The target is a DNA-binding transcriptional regulator of the MarR family from Cohaesibacter, and the sequence shown may be one domain of it. The binder is a nanobody.

Target sequence: MPNERGEHEEKTIGFLLKQLNDGTKQMVDAKLQPFGLTMTQAQFLYFLRTRMGKTTTPKHFEEHFGIAHPTVVGVLKRLEQKELIAAMPDPEDGRRKIITLAPAEQQIHRQVQATRQTIEACLIDKMTPQEVADLKIMLERLLANIQD

Starting nanobody: QVQLQESGGGLVQAGGSLRLSCAASGNTSGILTMGWYRQAPGKERELVASILKGGSAQYADSVKGRFTISRDNAKNTVYLQMNSLKPEDTAVYYCAALDPGDVDDDDDDDDWKEYWGQGTQVTVSS

The two are predicted to dock like this:
Amino acid sequence: MPNERGEHEEKTIGFLLKQLNDGTKQMVDAKLQPFGLTMTQAQFLYFLRTRMGKTTTPKHFEEHFGIAHPTVVGVLKRLEQKELIAAMPDPEDGRRKIITLAPAEQQIHRQVQATRQTIEACLIDKMTPQEVADLKIMLERLLANIQD
Amino acid sequence: QVQLQESGGGLVQAGGSLRLSCAASGNTSGILTMGWYRQAPGKERELVASILKGGSAQYADSVKGRFTISRDNAKNTVYLQMNSLKPEDTAVYYCAALDPGDVDDDDDDDDWKEYWGQGTQVTVSS
Repeated sequence: MPNERGEHEEKTIGFLLKQLNDGTKQMVDAKLQPFGLTMTQAQFLYFLRTRMGKTTTPKHFEEHFGIAHPTVVGVLKRLEQKELIAAMPDPEDGRRKIITLAPAEQQIHRQVQATRQTIEACLIDKMTPQEVADLKIMLERLLANIQD
Repeated sequence: QVQLQESGGGLVQAGGSLRLSCAASGNTSGILTMGWYRQAPGKERELVASILKGGSAQYADSVKGRFTISRDNAKNTVYLQMNSLKPEDTAVYYCAALDPGDVDDDDDDDDWKEYWGQGTQVTVSS
């Protein structure tokens, strides 16, 4: 059976990736909104958790997320106001701050993980385990192609 | 705009105890994190303990189990209870406070506002 081309326009991989990103972002924001978190705030908390035991500064967030210093500082200040992180002066470099997770984040971590699991389950619904594995491999190849 | 005043330092024998206080005055309503640093002669300054407004505390490994940080938000005062003191704890102890400022001000590239006390000497003798 011939593939139907929606009005002679095929959806590019780039278009599909954008729609998936926008859709999952909306789902994440809706599920995190009752806890007062945005997707970006949750991503910052997760990144900090992967760095436990290491000194972490705003520059680490800038490099990891590819975003500018003022934006990073704004997100960190909002997280600090919620007491999910702490900032203190770096004793070795007075121009920078050390960022750590606060104990209250442990309860939020459970909700962030539950949200991630819900999104993943929704995305892979009606897919076989082999289809999921193949998709991850293809997505990783796309990422490698744009990273040099 | 914020002044930090430490007190409670002094000379004590090894194994003894001291309690440091740091009172914040001025425009203190925005201070979220307060903490204690110390600097021993010939060494770099190090973070000893910090505490959030809600009471969550963190400690350097070298003082865990011996030092306790606490905070009285009504008095804008942070305390450091130092037990089982060792000669290695000899240092000038500094109070620090951080105020994130206006979190909704996207046009300023302001980092945290940082305040320091002048320090109080703690000397632990053998």

The site spans a largely basic helix running through target H69, K77, R78 and E80, and the neighboring strands, which carry A87, M88, P89 and K97. Both chains are numbered sequentially, without an antibody numbering scheme. All structures and binding outcomes here are computed predictions, not experimental measurements. Each design mutates the nanobody and is compared with its parent, the best design up to that point.

## Design 1

S56->V/D109->N changes a CDR2 serine lying against target P103 and a CDR3 aspartate with no lasting contact. Predicted affinity is essentially unchanged, and the starting nanobody remains the parent. V56 keeps the proline contact and N109 only grazes target K77, so neither appears to add much.

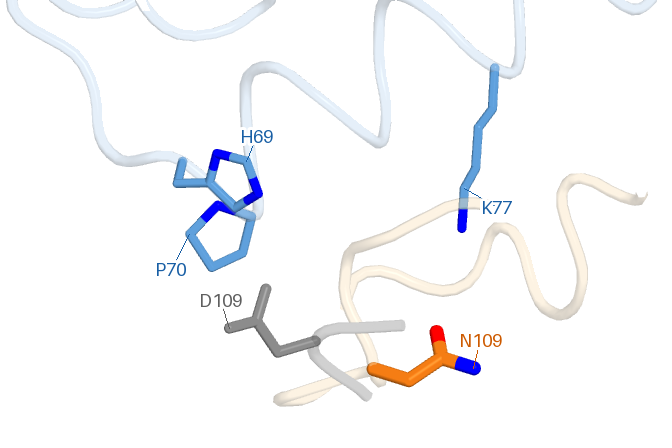
D109->N near target H69, P70 and K77, with the old side chain gray, the new one orange and target residues blue. Here and below, any dashes link polar atoms that lie close in one sampled model; only those that persist from model to model count as bonds in the text.

## Design 2

In T33->N/D109->F, the CDR1 threonine being replaced hydrogen-bonds to target E80 and touches M88, while D109 has no regular partner. The pair is computed to be favorable and becomes the parent. N33 stays against M88 but bonds to the backbone of target A87, F109 rests on target P70, and the backbone of binder V103 gains a hydrogen bond to target R78. An amide suits an exposed strand edge and an aromatic ring suits proline, so either mutation could contribute.

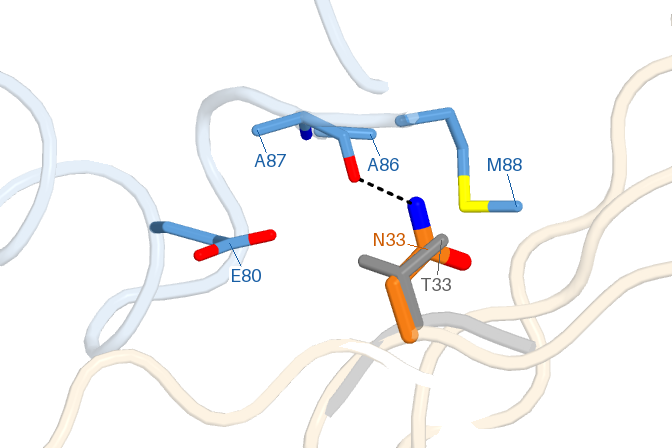
T33->N with target E80, A86, A87 and M88.

## Design 3

D110->N/E114->F removes two CDR3 acids. D110 bonds through its backbone to target K77, and E114 touches target P89 and forms a salt bridge with K97. Predicted affinity is much lower. N110 merely brushes the helix, and F114 lies against target P89, G94 and K97 without the charge pairing. Binder L98 loses target K97, and binder V103 its bond to R78. Removing negative charge beside these lysines may be costly, though the mutations cannot be separated here.

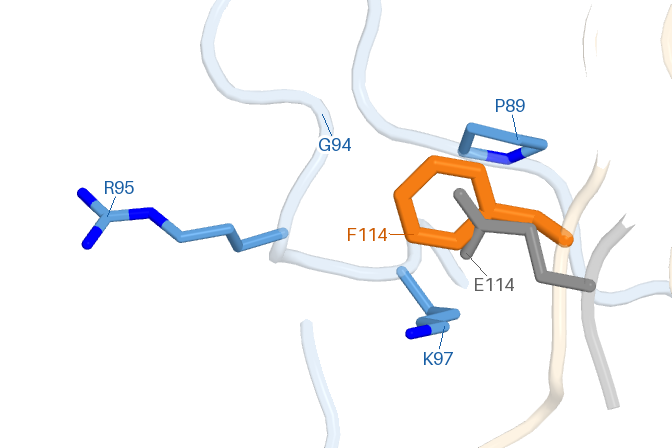
E114->F with target P89, G94, R95 and K97.

## Design 4

N33->T/E114->D replaces the asparagine bonded to the target A87 backbone and shortens the glutamate paired with target K97. The modelled interface deteriorates. T33 returns to target E80, D114 only skims target P89 and G94, and binder V103 touches R78 without bonding to it. The lost strand hydrogen bond is one plausible cause, though the salt bridge disappears too.

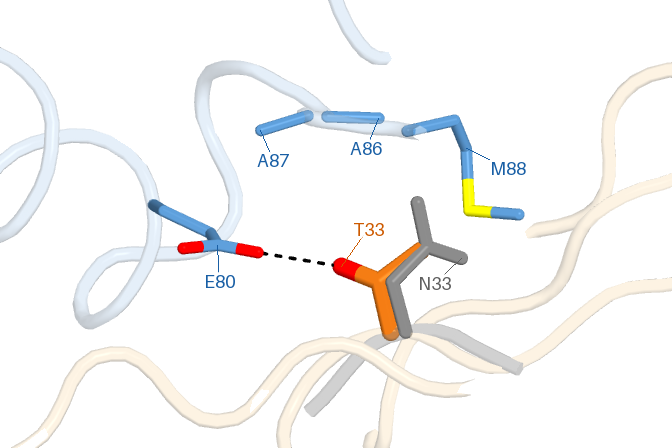
N33->T with target E80, A86, A87 and M88.

## Design 5

N33->Y/M34->A alters adjacent CDR1 residues, the first bonded to target A87 and the second in faint contact with M88. This is expected to reduce affinity sharply. Y33 covers target M88 and P89 without the backbone bond, and A34 has no lasting contact. Binder Y37 loses its packing against both of those residues, and binder S50 loses M88. The large ring may crowd out its neighbors, or removing the normally buried methionine may unsettle the nanobody core.

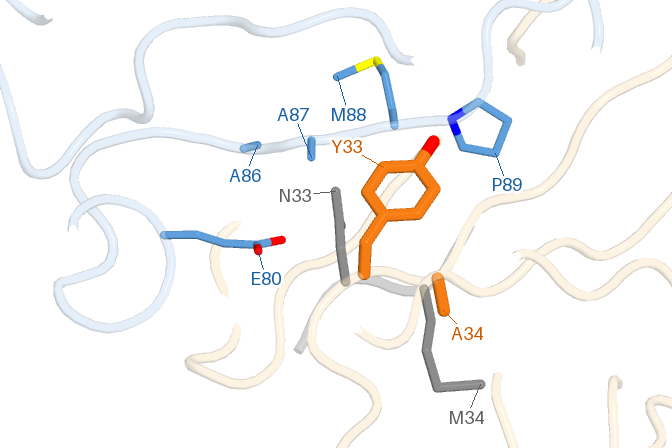
N33->Y/M34->A with target E80, A86, A87, M88 and P89.

## Design 6

S56->N/L98->G changes the serine beside target P103 and a CDR3 leucine nestled among target A87, M88, P89 and K97. The combination is computed to be unfavorable. N56 hydrogen-bonds to target E83 and the A104 backbone, and binder L52 reaches E80, but G98 has no persistent contact. New bonds at the rim probably cannot repay an empty, more flexible position in the center.

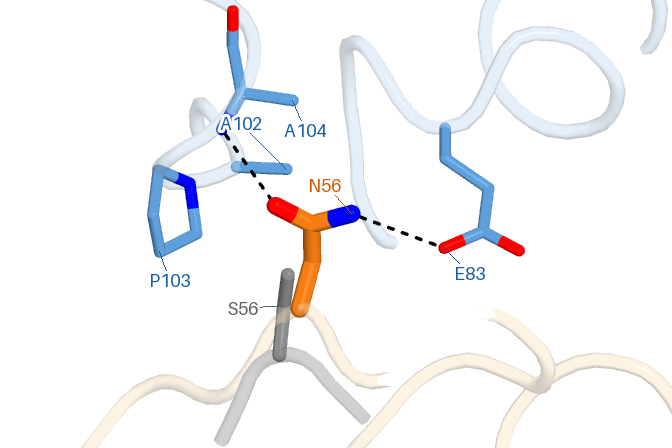
S56->N with target E83, A102, P103 and A104.

## Design 7

F109->T/E114->D takes away the ring on target P70 and shortens the acid bridging to target K97. Predicted affinity hardly moves, and design 2 is still the parent. T109 scarcely reaches P70, while D114 touches target P89 and K97 without a salt bridge. Neither the ring nor the bridge seems essential, which points to N33->T as the likelier liability in design 4.

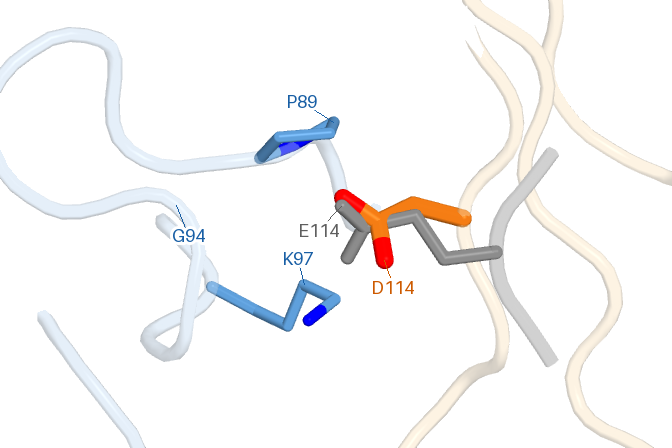
E114->D with target P89, G94 and K97.

## Design 8

G55->R/F109->P replaces a CDR2 glycine at the fringe of target E83 and the phenylalanine on target P70. The result is computed to be neutral. R55 stays marginal to E83 despite the opposite charge, and P109 keeps the P70 contact. The bond from binder V103 to target R78 is absent, as in design 7, so it too appears dispensable.

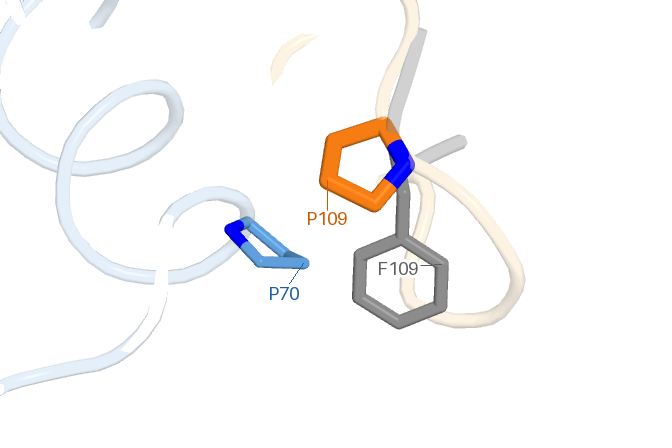
F109->P with target P70.

## Design 9

L98->S/E114->F exchanges the leucine against the target strands and the glutamate paired with target K97. The modelled interface is about as good as the parent's. S98 hydrogen-bonds to the target A87 backbone, F114 spreads over M88, P89 and K97, and binder D111 takes over the salt bridge to K97. These contacts may offset the lost ones. Since F114 is tolerated here, suspicion in design 3 shifts toward D110->N.

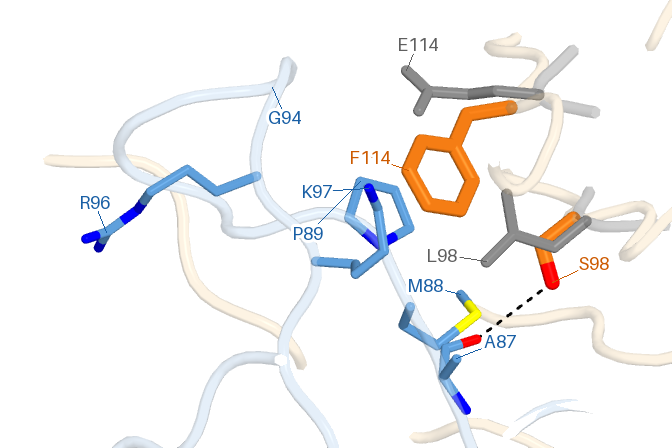
L98->S/E114->F with target A87, M88, P89, G94, R96 and K97.

## Design 10

G55->V/L98->Y enlarges both the glycine near target E83 and the leucine against target A87, M88, P89 and K97. It is expected to hurt badly. The model cannot place this nanobody reliably, so there are no new contacts to interpret. Tyrosine may be too large for the space at 98, or a branched valine may strain the CDR2 turn in a way arginine does not.

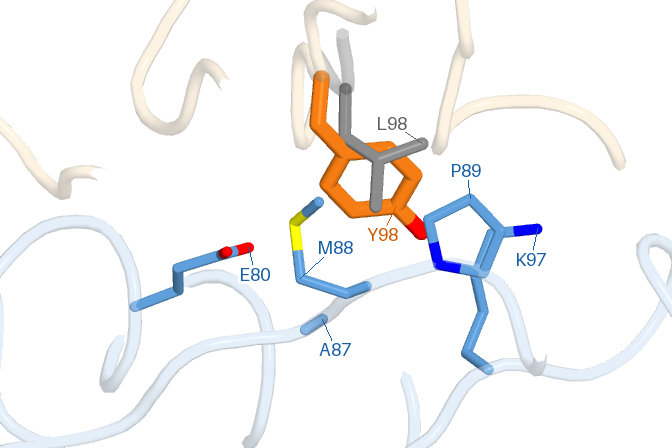
L98->Y with target E80, A87, M88, P89 and K97.

## Design 11

S56->G/E114->D trims the serine touching target P103 and the glutamate that contacts target P89 and K97. These mutations are expected to enhance affinity, and both pass into the new parent. G56 makes only slight contact with P103, D114 keeps P89 without the salt bridge, and binder V103 leans on target R78 instead of bonding to it. The contacts do not explain the gain. Glycine may relax the CDR2 turn, since the earlier designs with D114 bring no predicted benefit.

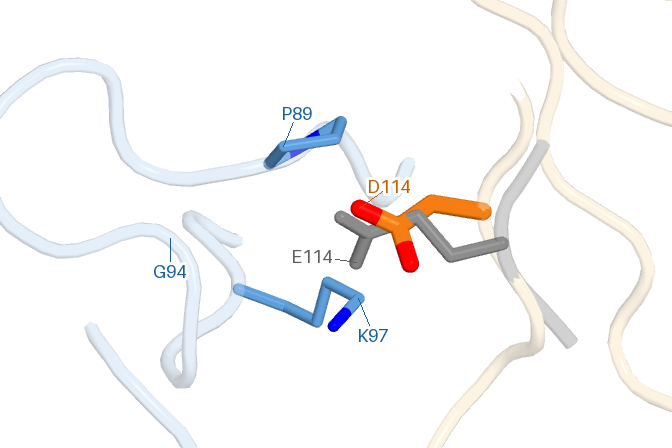
E114->D with target P89, G94 and K97.

## Design 12

L32->Q/F109->T puts polar residues in place of a CDR1 leucine against target E80 and the ring on target P70. Predicted affinity stays level, so design 11 is retained. Q32 hydrogen-bonds to the E80 backbone and to target E83, while T109 loses contact. Binder L47 and W112 pick up target M88 and V73, respectively. The new hydrogen bonds may do little more than replace those made with water.

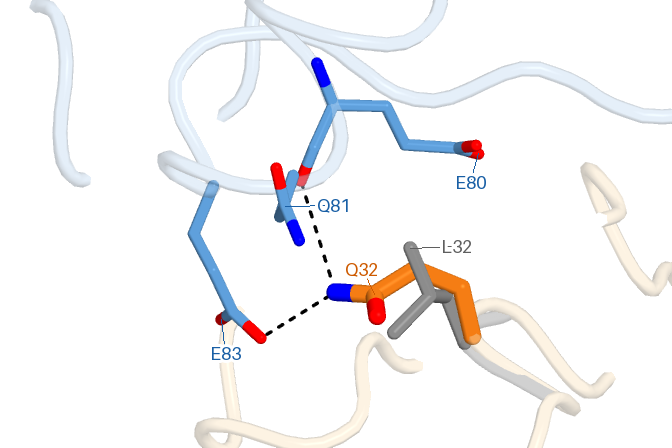
L32->Q with target E80, Q81 and E83.

## Design 13

L32->Q/D106->E again replaces the leucine on target E80, this time while lengthening a CDR3 aspartate that has no consistent partner. No appreciable change in affinity is predicted. Q32 makes the same bonds as before, and E106 only approaches target R78. With a similar outcome alongside two different mutations, glutamine seems interchangeable with leucine at 32.

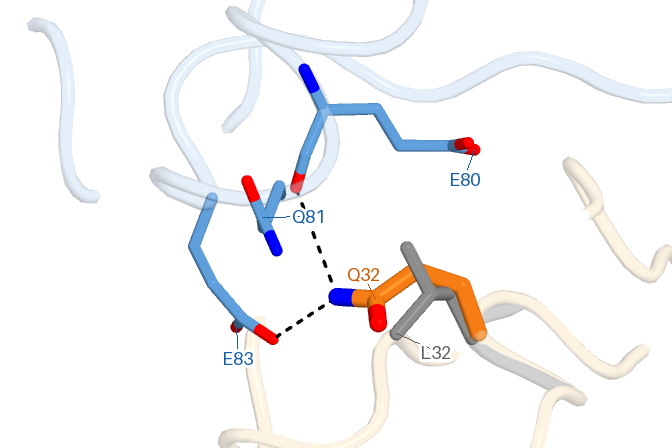
L32->Q with target E80, Q81 and E83.

## Design 14

N33->T/F109->T substitutes threonine for both the asparagine bonded to target A87 and the phenylalanine on target P70. Predicted affinity is lower. T33 again bonds to target E80, T109 is disengaged, and binder V103 loses target R78. Because F109->T is tolerated in designs 7 and 12, the likelier cause is position 33, where a bond to the strand backbone seems worth more than one to the glutamate.

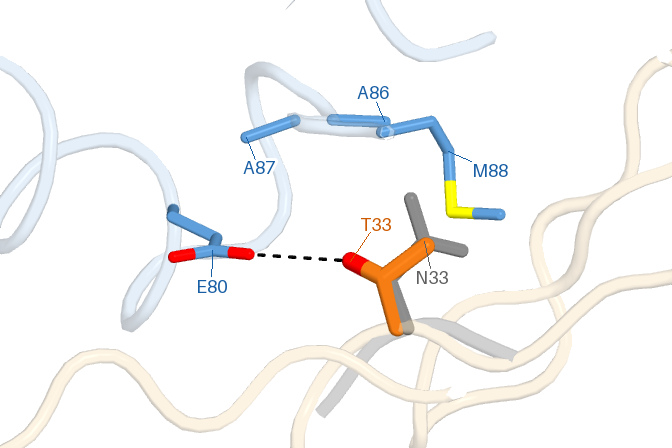
N33->T with target E80, A86, A87 and M88.

## Design 15

L98->A/F109->T shrinks the leucine on the target strands and the ring on target P70. It is expected neither to help nor to hurt, and the parent stands. A98 still touches target M88, P89 and K97, and T109 reaches P70. Binder W112 trades packing against target E80 for V73, and binder W116 gains P91. Unlike glycine, even a methyl group appears sufficient to keep position 98 engaged.

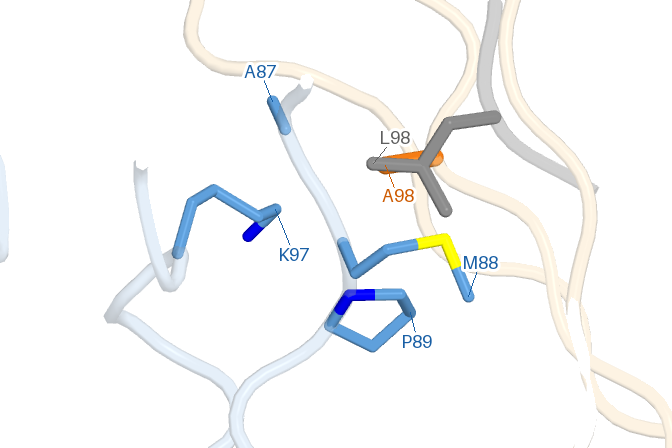
L98->A with target A87, M88, P89 and K97.

## Design 16

N33->F/D111->L puts hydrophobic residues in place of two that form hydrogen bonds, N33 to the target A87 backbone and D111 to target H69. The pair is computed to be strongly unfavorable, and no dependable binding arrangement emerges. Neither new side chain can make those bonds. The result echoes the tyrosine in design 5 and suggests that aromatic rings fit poorly at 33, although losing D111 may matter as much.

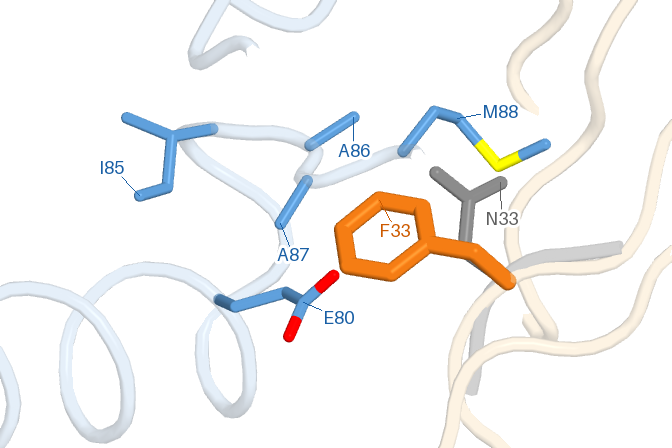
N33->F laid onto the parent's pose, with target E80, I85, A86, A87 and M88.

## Design 17

G55->R/D110->S changes the glycine bordering target E83 and the aspartate whose backbone bonds to target K77. The modelled interface deteriorates markedly. Yet S110 keeps that bond, R55 remains peripheral, and binder L47 and W112 gain contacts, so the contacts alone do not account for the drop. R55 is tolerated in design 8, whereas both designs lacking D110 fare very poorly. Its carboxylate may complement the basic helix or help shape CDR3.

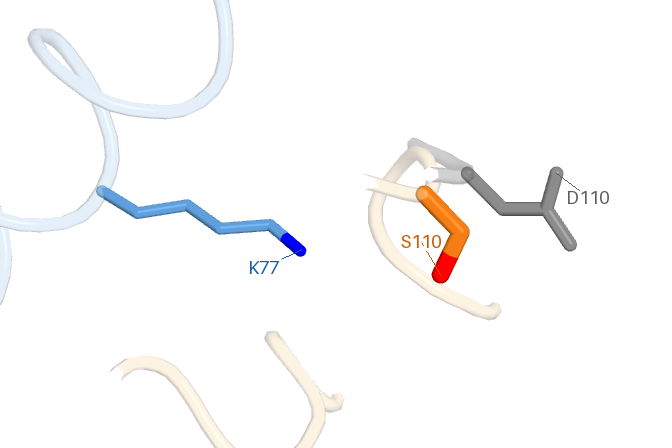
D110->S with target K77.

## Design 18

D104->N/W112->S neutralizes an aspartate paired with target R78 and removes a tryptophan that lies among target L76, K77, E80, A87 and K97 and hydrogen-bonds to E80. This is expected to reduce affinity. N104 loses contact and S112 just reaches K97. Binder D111 gains a salt bridge to K77, but binder Y37, L98 and P100 each lose an interaction. Emptying the groove between helix and strands probably loosens the surrounding interface, though the lost R78 bridge may share the responsibility.

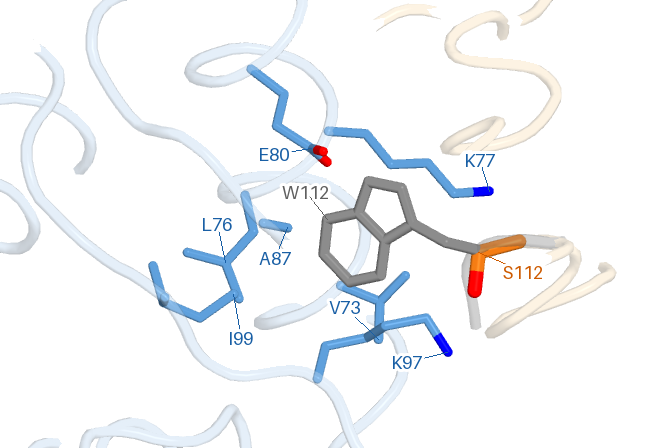
W112->S with target V73, L76, K77, E80, A87, K97 and I99.

## What the target favors

The best design overall is design 11, which carries T33->N/S56->G/D109->F/E114->D. Its predicted affinity is much higher than that of the starting nanobody, and its interface is modelled with moderate confidence.

Final nanobody: QVQLQESGGGLVQAGGSLRLSCAASGNTSGILNMGWYRQAPGKERELVASILKGGGAQYADSVKGRFTISRDNAKNTVYLQMNSLKPEDTAVYYCAALDPGDVDDDDDFDDWKDYWGQGTQVTVSS

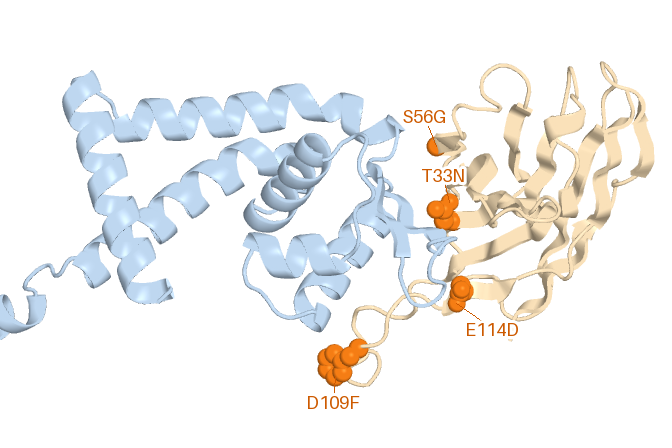
The final complex, with the target pale blue, the nanobody pale orange and side chains that differ from the start as orange spheres.

The predictions favor a binder that grips both the strands and the helix, although paired mutations leave each assignment an inference. At the strands, they favor a compact polar residue, asparagine, at binder position 33 to bond with the target A87 backbone. Binder Y37, S50 and L98 surround target M88 and P89, and position 98 accepts leucine, alanine or serine. The large ring of binder W112 fills the space between strands and helix.

Along the helix, the predictions favor acidic CDR3 residues, most clearly D110 near target K77, with weaker evidence for D104 at target R78 and D111 at target H69. Glycine at binder position 56 accompanies a predicted gain, while positions 32, 109 and 114 tolerate varied side chains, and extra hydrogen bonds at the rim bring no evident advantage. The changes to avoid are threonine or aromatic rings at 33, glycine or tyrosine at 98, a neutral residue at 110 and a small one at 112.